User: The target is the Cupin 2 conserved barrel domain-containing protein from Saitoella complicata.

Target sequence: MPGKSGLEPNTRFVTTHDSSGKSTFMKEGTVDVVPVGGGAALFALMWSTDTAKPDIVNDERDGGEASPQKNDGVLCRENGNTLRYIDFPPQSKGLMHRTDTLDYGIVLKGDIELELDNGEKKSMKSGDVAVQRGTNHAWNNNTGNWTRMAFVMIDAQPVPHDNDKFYFPSTAVAAVSSRSEYHMLYRVYLLATFTFA

Starting binder: DLSKEELKELRKEDKKELIEAMKEKREENLAKLESEDQREEYLELFKGRKAFFLEMFDKMMDLREESDDPPANMKEVKKMFAPLFI

A model of the two together, with the target as the first chain:
């Protein structure tokens, strides 16, 4: 039961061009959700890119293919974007955080609360859209029901600041790590533990 | 100033406190649910979360105890955190 969504999976359709230049379907099927954080949320990756102007002609890779290399902890590739569905379990509190991305968050089913670091909270229902410009936020499902959102994350120019305790690098999992990062990770670990439990 | 044995005992005590804090949070969340079916579903979700964060505790403590710079396990620990930040 852990790691299974209470919501039915959706179908993903991907189109491309055949050898004559006509439009065709290259993929059709359901995309399984994958539990993250022990089931704190469930992700379905629909597509990802690694450039701002993707090659939609010669790049034959399925941008939604789940693999260890694609699940290396990267939320959004440098200069690229991702389209992801996220299922939020009942009574799930989000961790206050920000990334250097432009995010489009659309509620597909259920309700969600968008909380900002200034303490403001907004309730969002199915059909509502949040446009996040790299801001500190948390997504809270305060209901007893599952919620599904679609997220497009677009790599963006960094928001400059010196003391952002909520910043998490969306593209930098492969970046060189140092012991100086431990205290930030430990603080994040404690906040996440008491948030998601 | 602390011996290896003293550090191990502090880690053990910290883990016990973590477990109790998670149980307290569990009870708070259960009280907000309206039906027995919702509570049963939440308890199954909680088991998965508890197991994950206890594993993370051990990895964070191992990371703290590493002498290397950069720490050998830092990248793997960062990967486990990344999906929690949506």
């Amino acid at each position: 039961m852990p790691g299974k969504s209470g919501l039915e999976p959706n179908t993903r359709f991907v189109t491309t061009h055949d050898s004559s230049g006509k439009s065709t379907f290259m993929k059709e099927g359901t995309v399984d959700v994958v539990p993250v954080g022990g089931g704190a949320a469930l992700f379905a990756l629909m597509w990802s890119t690694d450039t701002a102007k993707p090659d939609i002609v010669n790049d034959e890779r399925d941008g939604g293919e789940a693999s260890p290399q694609k699940n290396d902890g990267v939320l959004c590739r440098e200069n690229g974007n991702t389209l992801r569905y996220i299922d939020f379990p009942p009574q799930s509190k989000g961790l206050m955080h920000r990334t250097d991305t432009l995010d489009y968050g659309i509620v597909l089913k259920g309700d969600i609360e968008l909380e900002l670091d200034n303490g403001e909270k907004k309730s969002m229902k199915s059909g509502d859209v949040a446009v996040q410009r790299g801001t500190n936020h948390a997504w809270n499902n305060n209901t007893g029901n599952w919620t599904r959102m679609a997220f497009v994350m677009i790599d963006a120019q960094p928001v400059p600041h010196d003391n952002d305790k909520f910043y998490f690098p969306s593209t930098a999992v492969a970046a060189v790590s140092s012991r100086s990062e431990y205290h930030m990770l430990y603080r994040v670990y404690l906040l996440a533990t008491f948030t998601f439990a | 100033d602390l011996s290896k044995e003293e550090l191990k005992e502090l880690r053990k005590e910290d883990k016990k406190e973590l477990i109790e804090a998670m149980k307290e949070k569990r009870e708070e969340n259960l009280a907000k649910l309206e039906s027995e079916d919702q509570r049963e579903e939440y308890l199954e979700l909680f088991k998965g979360r508890k197991a994950f964060f206890l594993e993370m505790f051990d990895k964070m403590m191992d990371l703290r105890e590493e002498s290397d710079d950069p720490p050998a396990n830092m990248k793997e620990v960062k990967k486990m955190f990344a999906p929690l930040f949506i």

Expert: All structures and binding effects here are model predictions, and experiments might show otherwise.

User: Binder E41 in helix 2 hydrogen-bonds to target W146, and M74 in helix 3 rests on target S177, Y182 and L185. Does E41→D + M74→F make a stronger partner than the starting parent?

Expert: No, a weaker one is predicted. The variant has no reliable pose, so contacts cannot explain why.

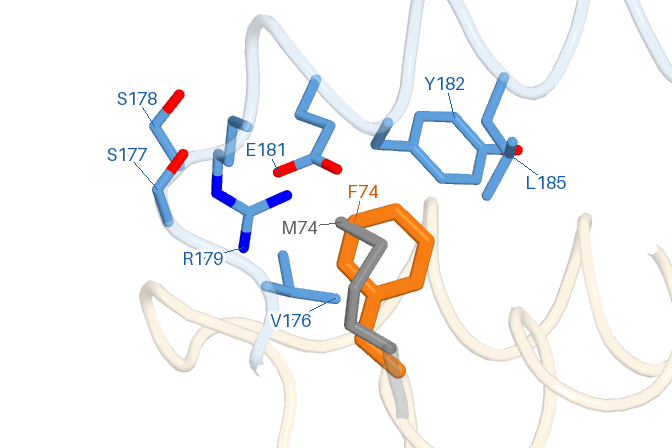
M74→F near target S177, Y182 and L185, with the old side chain gray, the new one orange and target residues blue. These views use one predicted model apiece and draw its polar contacts as dashes; the text follows the consensus of the predictions, so the two can differ.

User: In helix 2, R49 hydrogen-bonds to the backbone of target G38 and F196. M60 and F81 both touch target L185 and Y189. Is R49→Y + M60→F + F81→W an improvement?

Expert: No, a predicted step backward. Y49 meets target G39 and A40 without the hydrogen bonds, while F60 loses target Y182 and Y186, and W81 loses L185. Bulkier rings may fit this surface poorly.

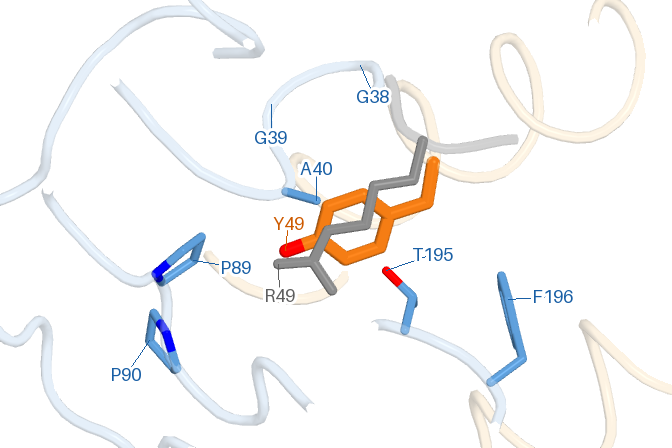
R49→Y near target G38, G39, A40 and F196.

User: Loop residue D68 bonds through its backbone to target R179, and L84 touches target F196. Should D68→E + L84→I keep, gain or lose binding?

Expert: It is expected to lose binding. E68 retains the bond and I84 adds target L95, though binder L18 leaves target F194. These changes offer no clear explanation.

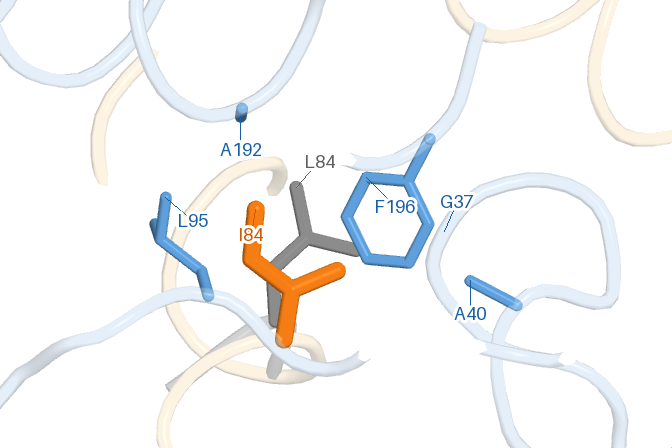
L84→I near target L95 and F196.

User: F46 has no steady target contact, and A82 sits against target G73 and F168. Does F46→Y + A82→T make a better or worse binder?

Expert: A worse one, as modelled. Y46 stays uninvolved, while T82 hydrogen-bonds to the backbone of target G73 and reaches V74 and L75. Losses elsewhere, including binder R49's bond to target F196, may outweigh that.

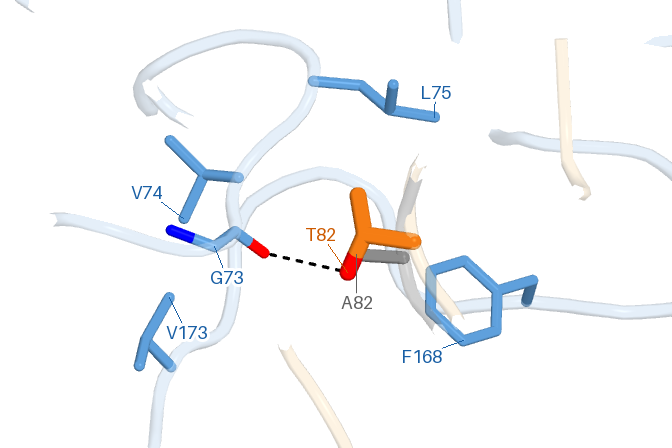
A82→T near target G73, V74, L75 and F168.

User: F53 lies against target Y189, A192, T193 and F196, while L63 and R64 touch target Y182. Would F53→R + L63→F + R64→P tighten or loosen the grip?

Expert: Loosen it, in the prediction. R53 covers less of that patch, F63 keeps target Y182, and P64 loses it. Proline, lacking a backbone NH, may also disrupt helix 2.

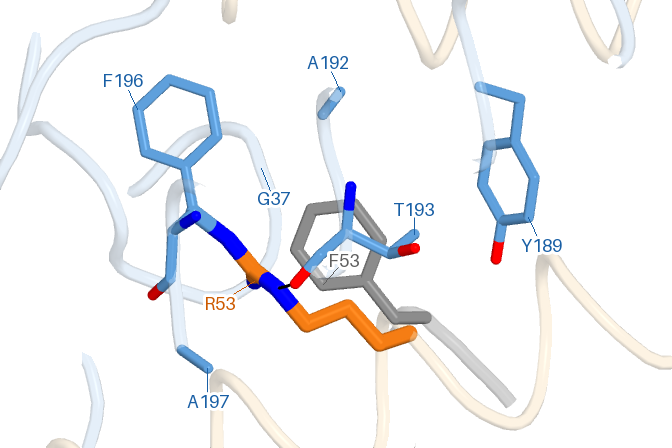
F53→R near target Y189, T193 and F196.

User: E66 bonds through its backbone to target R179, which S67 only grazes. Is E66→R + S67→R a gain, a loss or neutral?

Expert: A predicted loss. The pose shifts, R66 loses the bond, and R67 remains marginal. Added positive charge may be repelled by the target's arginine.

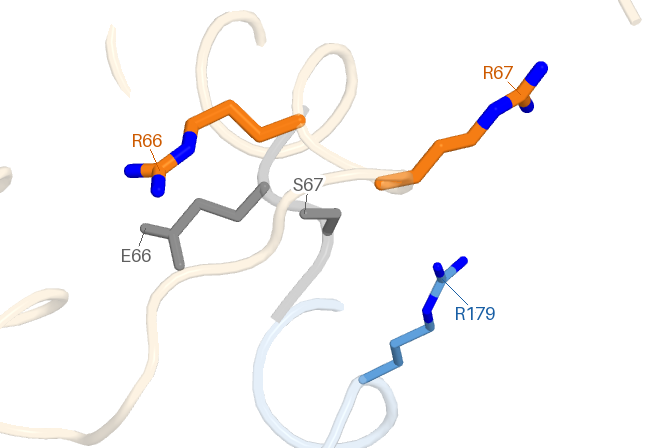
E66→R and S67→R near target R179.

User: L18 in helix 1 touches target T193 and F194, and E44 brushes target M1 and P2. Does L18→M + E44→L make a stronger partner?

Expert: No, an equivalent one is predicted, so the parent stays. M18 keeps only target T193, and L44 remains peripheral. Both positions seem tolerant in this pose.

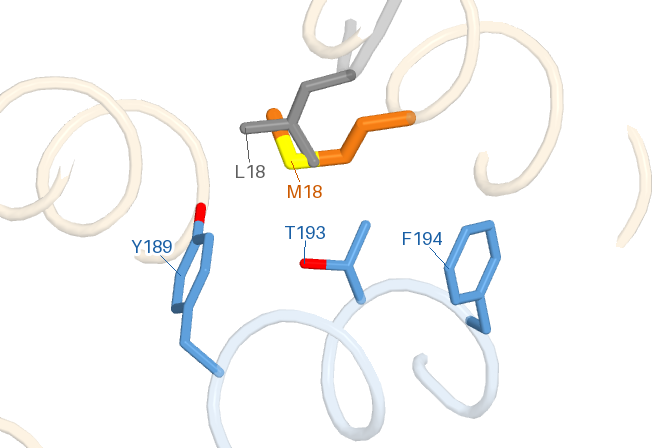
L18→M near target T193 and F194.

User: E41 bonds to target W146, R49 to target G38 and F196, and K79 touches target D72. Is E41→V + R49→F + K79→Y an improvement?

Expert: No, a large predicted step backward, with no trustworthy pose. Valine and phenylalanine side chains cannot hydrogen-bond, which may matter, but no single substitution can be blamed.

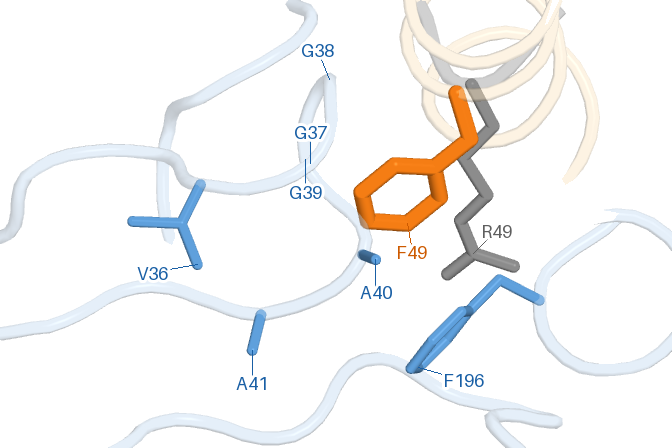
R49→F overlaid on the parent's pose, near target G38, A40 and F196.

User: F53 covers the target patch around Y189 and F196, and N73 in helix 3 has no steady contact. Should F53→Q + N73→F keep, gain or lose binding?

Expert: It is expected to gain binding, and becomes the parent. The pose shifts: Q53 meets target F194 and F196, F73 lies against target Y182 and Y186, and binder D14 and E17 form salt bridges with target R187. The new aromatic packing and charge pairing plausibly help, though the substitutions' shares are unknown.

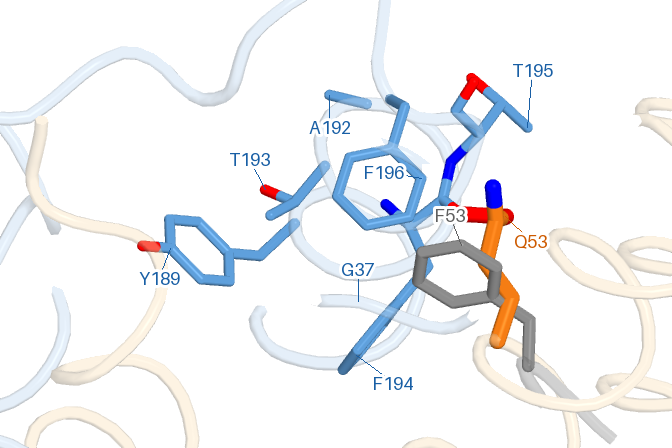
F53→Q near target Y189, F194 and F196.

User: In this parent, L45 touches target P89, P90 and W146, F52 touches target G37 and G38, and M74 touches target F168 and Y189. Does L45→N + F52→W + M74→F make a better or worse binder?

Expert: A better one, as modelled, and the new parent. N45 hydrogen-bonds to the backbone of target G39, W52 stays on the glycines, and F74 nestles among target F168, V173, Y182 and L185. M74→F also appeared in a weaker variant, so its value may depend on the pose or accompanying substitutions.

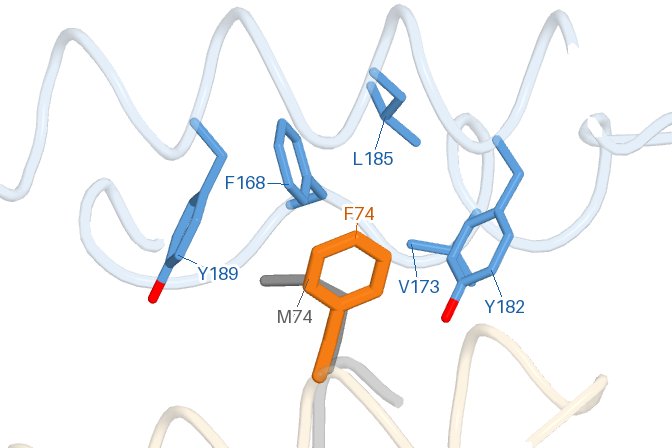
M74→F near target F168, V173, Y182 and L185.

User: F57 touches target L190 and F194, P70 touches target Y182, and K78 forms a salt bridge with target D164. Would F57→L + P70→A + K78→N tighten or loosen the grip?

Expert: Loosen it, in the prediction. L57 loses target F194, A70 trades Y182 for V176, and neutral N78 gives up the salt bridge. Reduced hydrophobic coverage and lost charge pairing could both contribute.

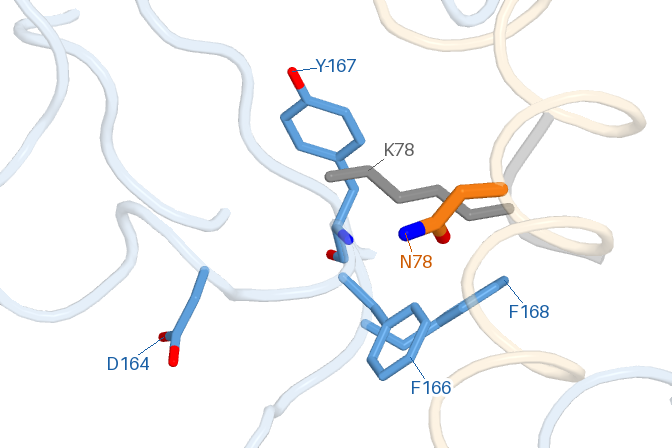
K78→N near target D164 and F166.

User: Near the binder's ends, L2 contacts target R179, S180 and H183, while I86 sits against target F43, I86 and F88. Is L2→Q + I86→H a gain, a loss or neutral?

Expert: A predicted loss. H86 keeps its backbone hydrogen bonds and adds target F151, but Q2 disengages and binder D1 loses target S178 and R179. The N-terminal anchor seems to loosen, and polar histidine may suit the hydrophobic pocket less well.

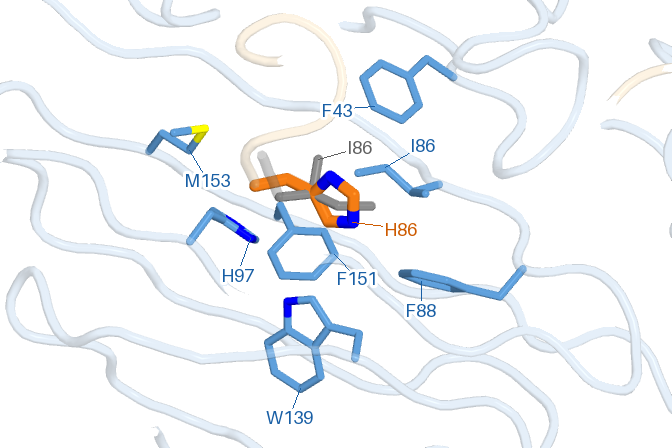
I86→H near target F43, I86, F88 and F151.

User: Y42 rests on target Q91, and E44 on target M1 and P2. Does Y42→E + E44→R make a stronger partner?

Expert: No, a much weaker one is predicted. The pose shifts, both new residues only skim the target, and binder D1 loses its hold on target R179. Tyrosine's broad ring may have helped seat helix 2.

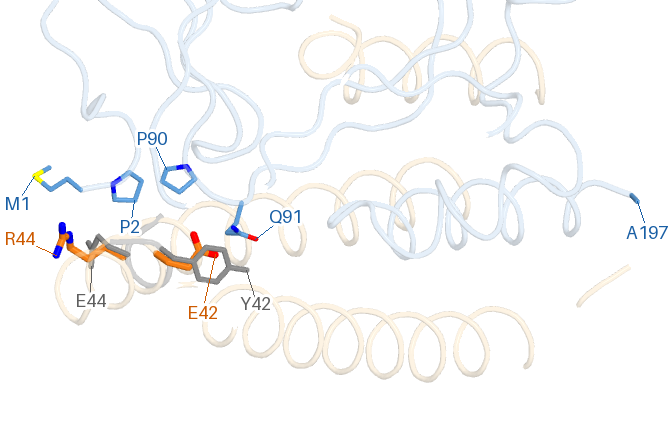
Y42→E and E44→R near target M1, P2, P90 and Q91.

User: E41 bonds to target W146, while R64 touches target Y182 and Y186 and bonds to H183. Is E41→D + R64→L an improvement?

Expert: Yes, a predicted improvement, and it becomes the parent. The shorter D41 keeps the hydrogen bond. L64 gives up target H183 but stays against both tyrosines, which may prefer a nonpolar, helix-friendly neighbor. Neither substitution is isolated.

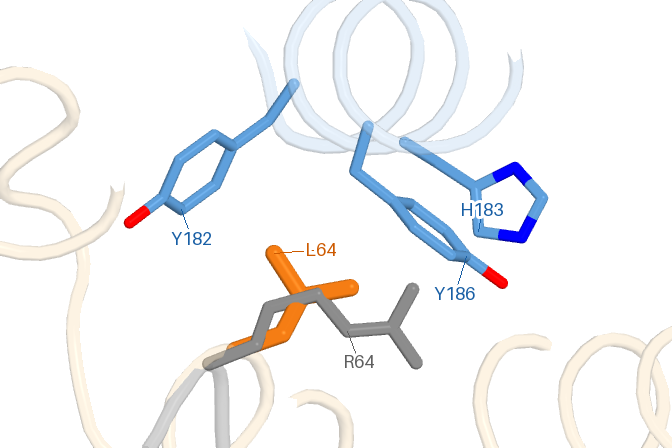
R64→L near target Y182, H183 and Y186.

User: N45 bonds to the backbone of target G39, and V77 touches target Y189. Should N45→R + V77→A keep, gain or lose binding?

Expert: It is expected to lose a great deal, so the parent stays. R45 drops that bond and lies against target P89 and W146, perhaps crowding binder D41, whose bond to W146 disappears. The smaller A77 hardly reaches target Y189.

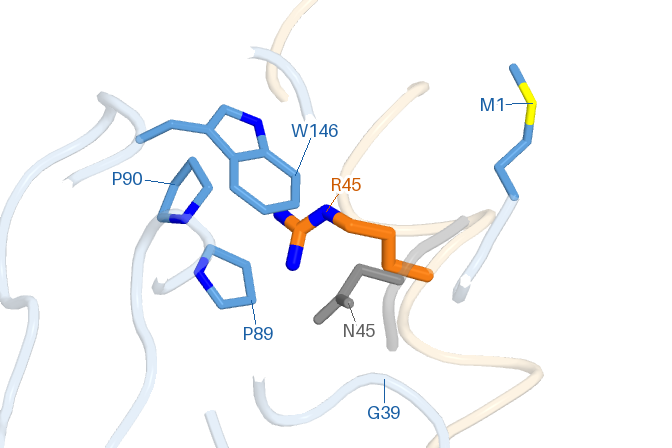
N45→R near target G39, P89 and W146.

User: Which design comes out best, and what does this target want?

Expert: The best carries E41→D + L45→N + F52→W + F53→Q + R64→L + N73→F + M74→F. It is predicted to bind far better than the start, with a confidently modelled interface.

Final binder: DLSKEELKELRKEDKKELIEAMKEKREENLAKLESEDQREDYLENFKGRKAWQLEMFDKMMDLLEESDDPPAFFKEVKKMFAPLFI

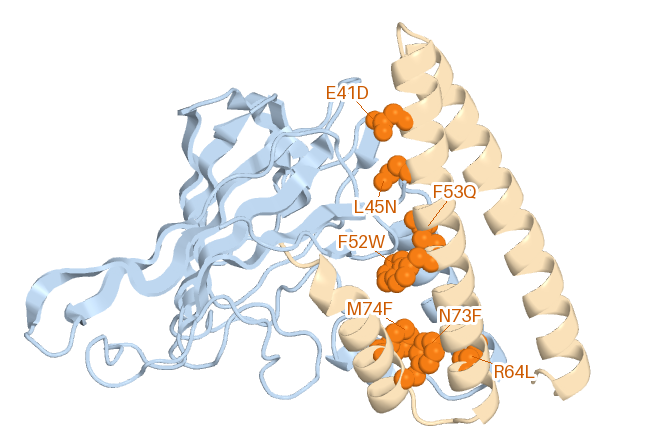
The final complex, with the target pale blue, the binder pale orange and side chains that differ from the start as orange spheres.

The predictions favor hydrophobic binder residues along the target's Y182 to F194 helix: F57, M60, L64, F73, F74, V77 and F81. At the binder's ends, L2 lies by target R179 and S180, while I86 fills the pocket at target F43 and F88 and bonds through its backbone to H97, H137 and W139.

Around these, they favor matched charges, with binder D14 and E17 facing target R187, D68 facing R179, and K78 facing D164. In helix 2, short polar D41 and N45 bond to target W146 and G39, Y42 and W52 lay rings on target Q91 and G37–G38, and Q53 meets target F194 and F196.

They disfavor arginines near target R179 or at binder 45, aromatics at 49, proline at 64, a charge replacing Y42, a polar residue at 2, and smaller side chains at 57 and 77. Because substitutions always come in groups, each of these preferences is an inference.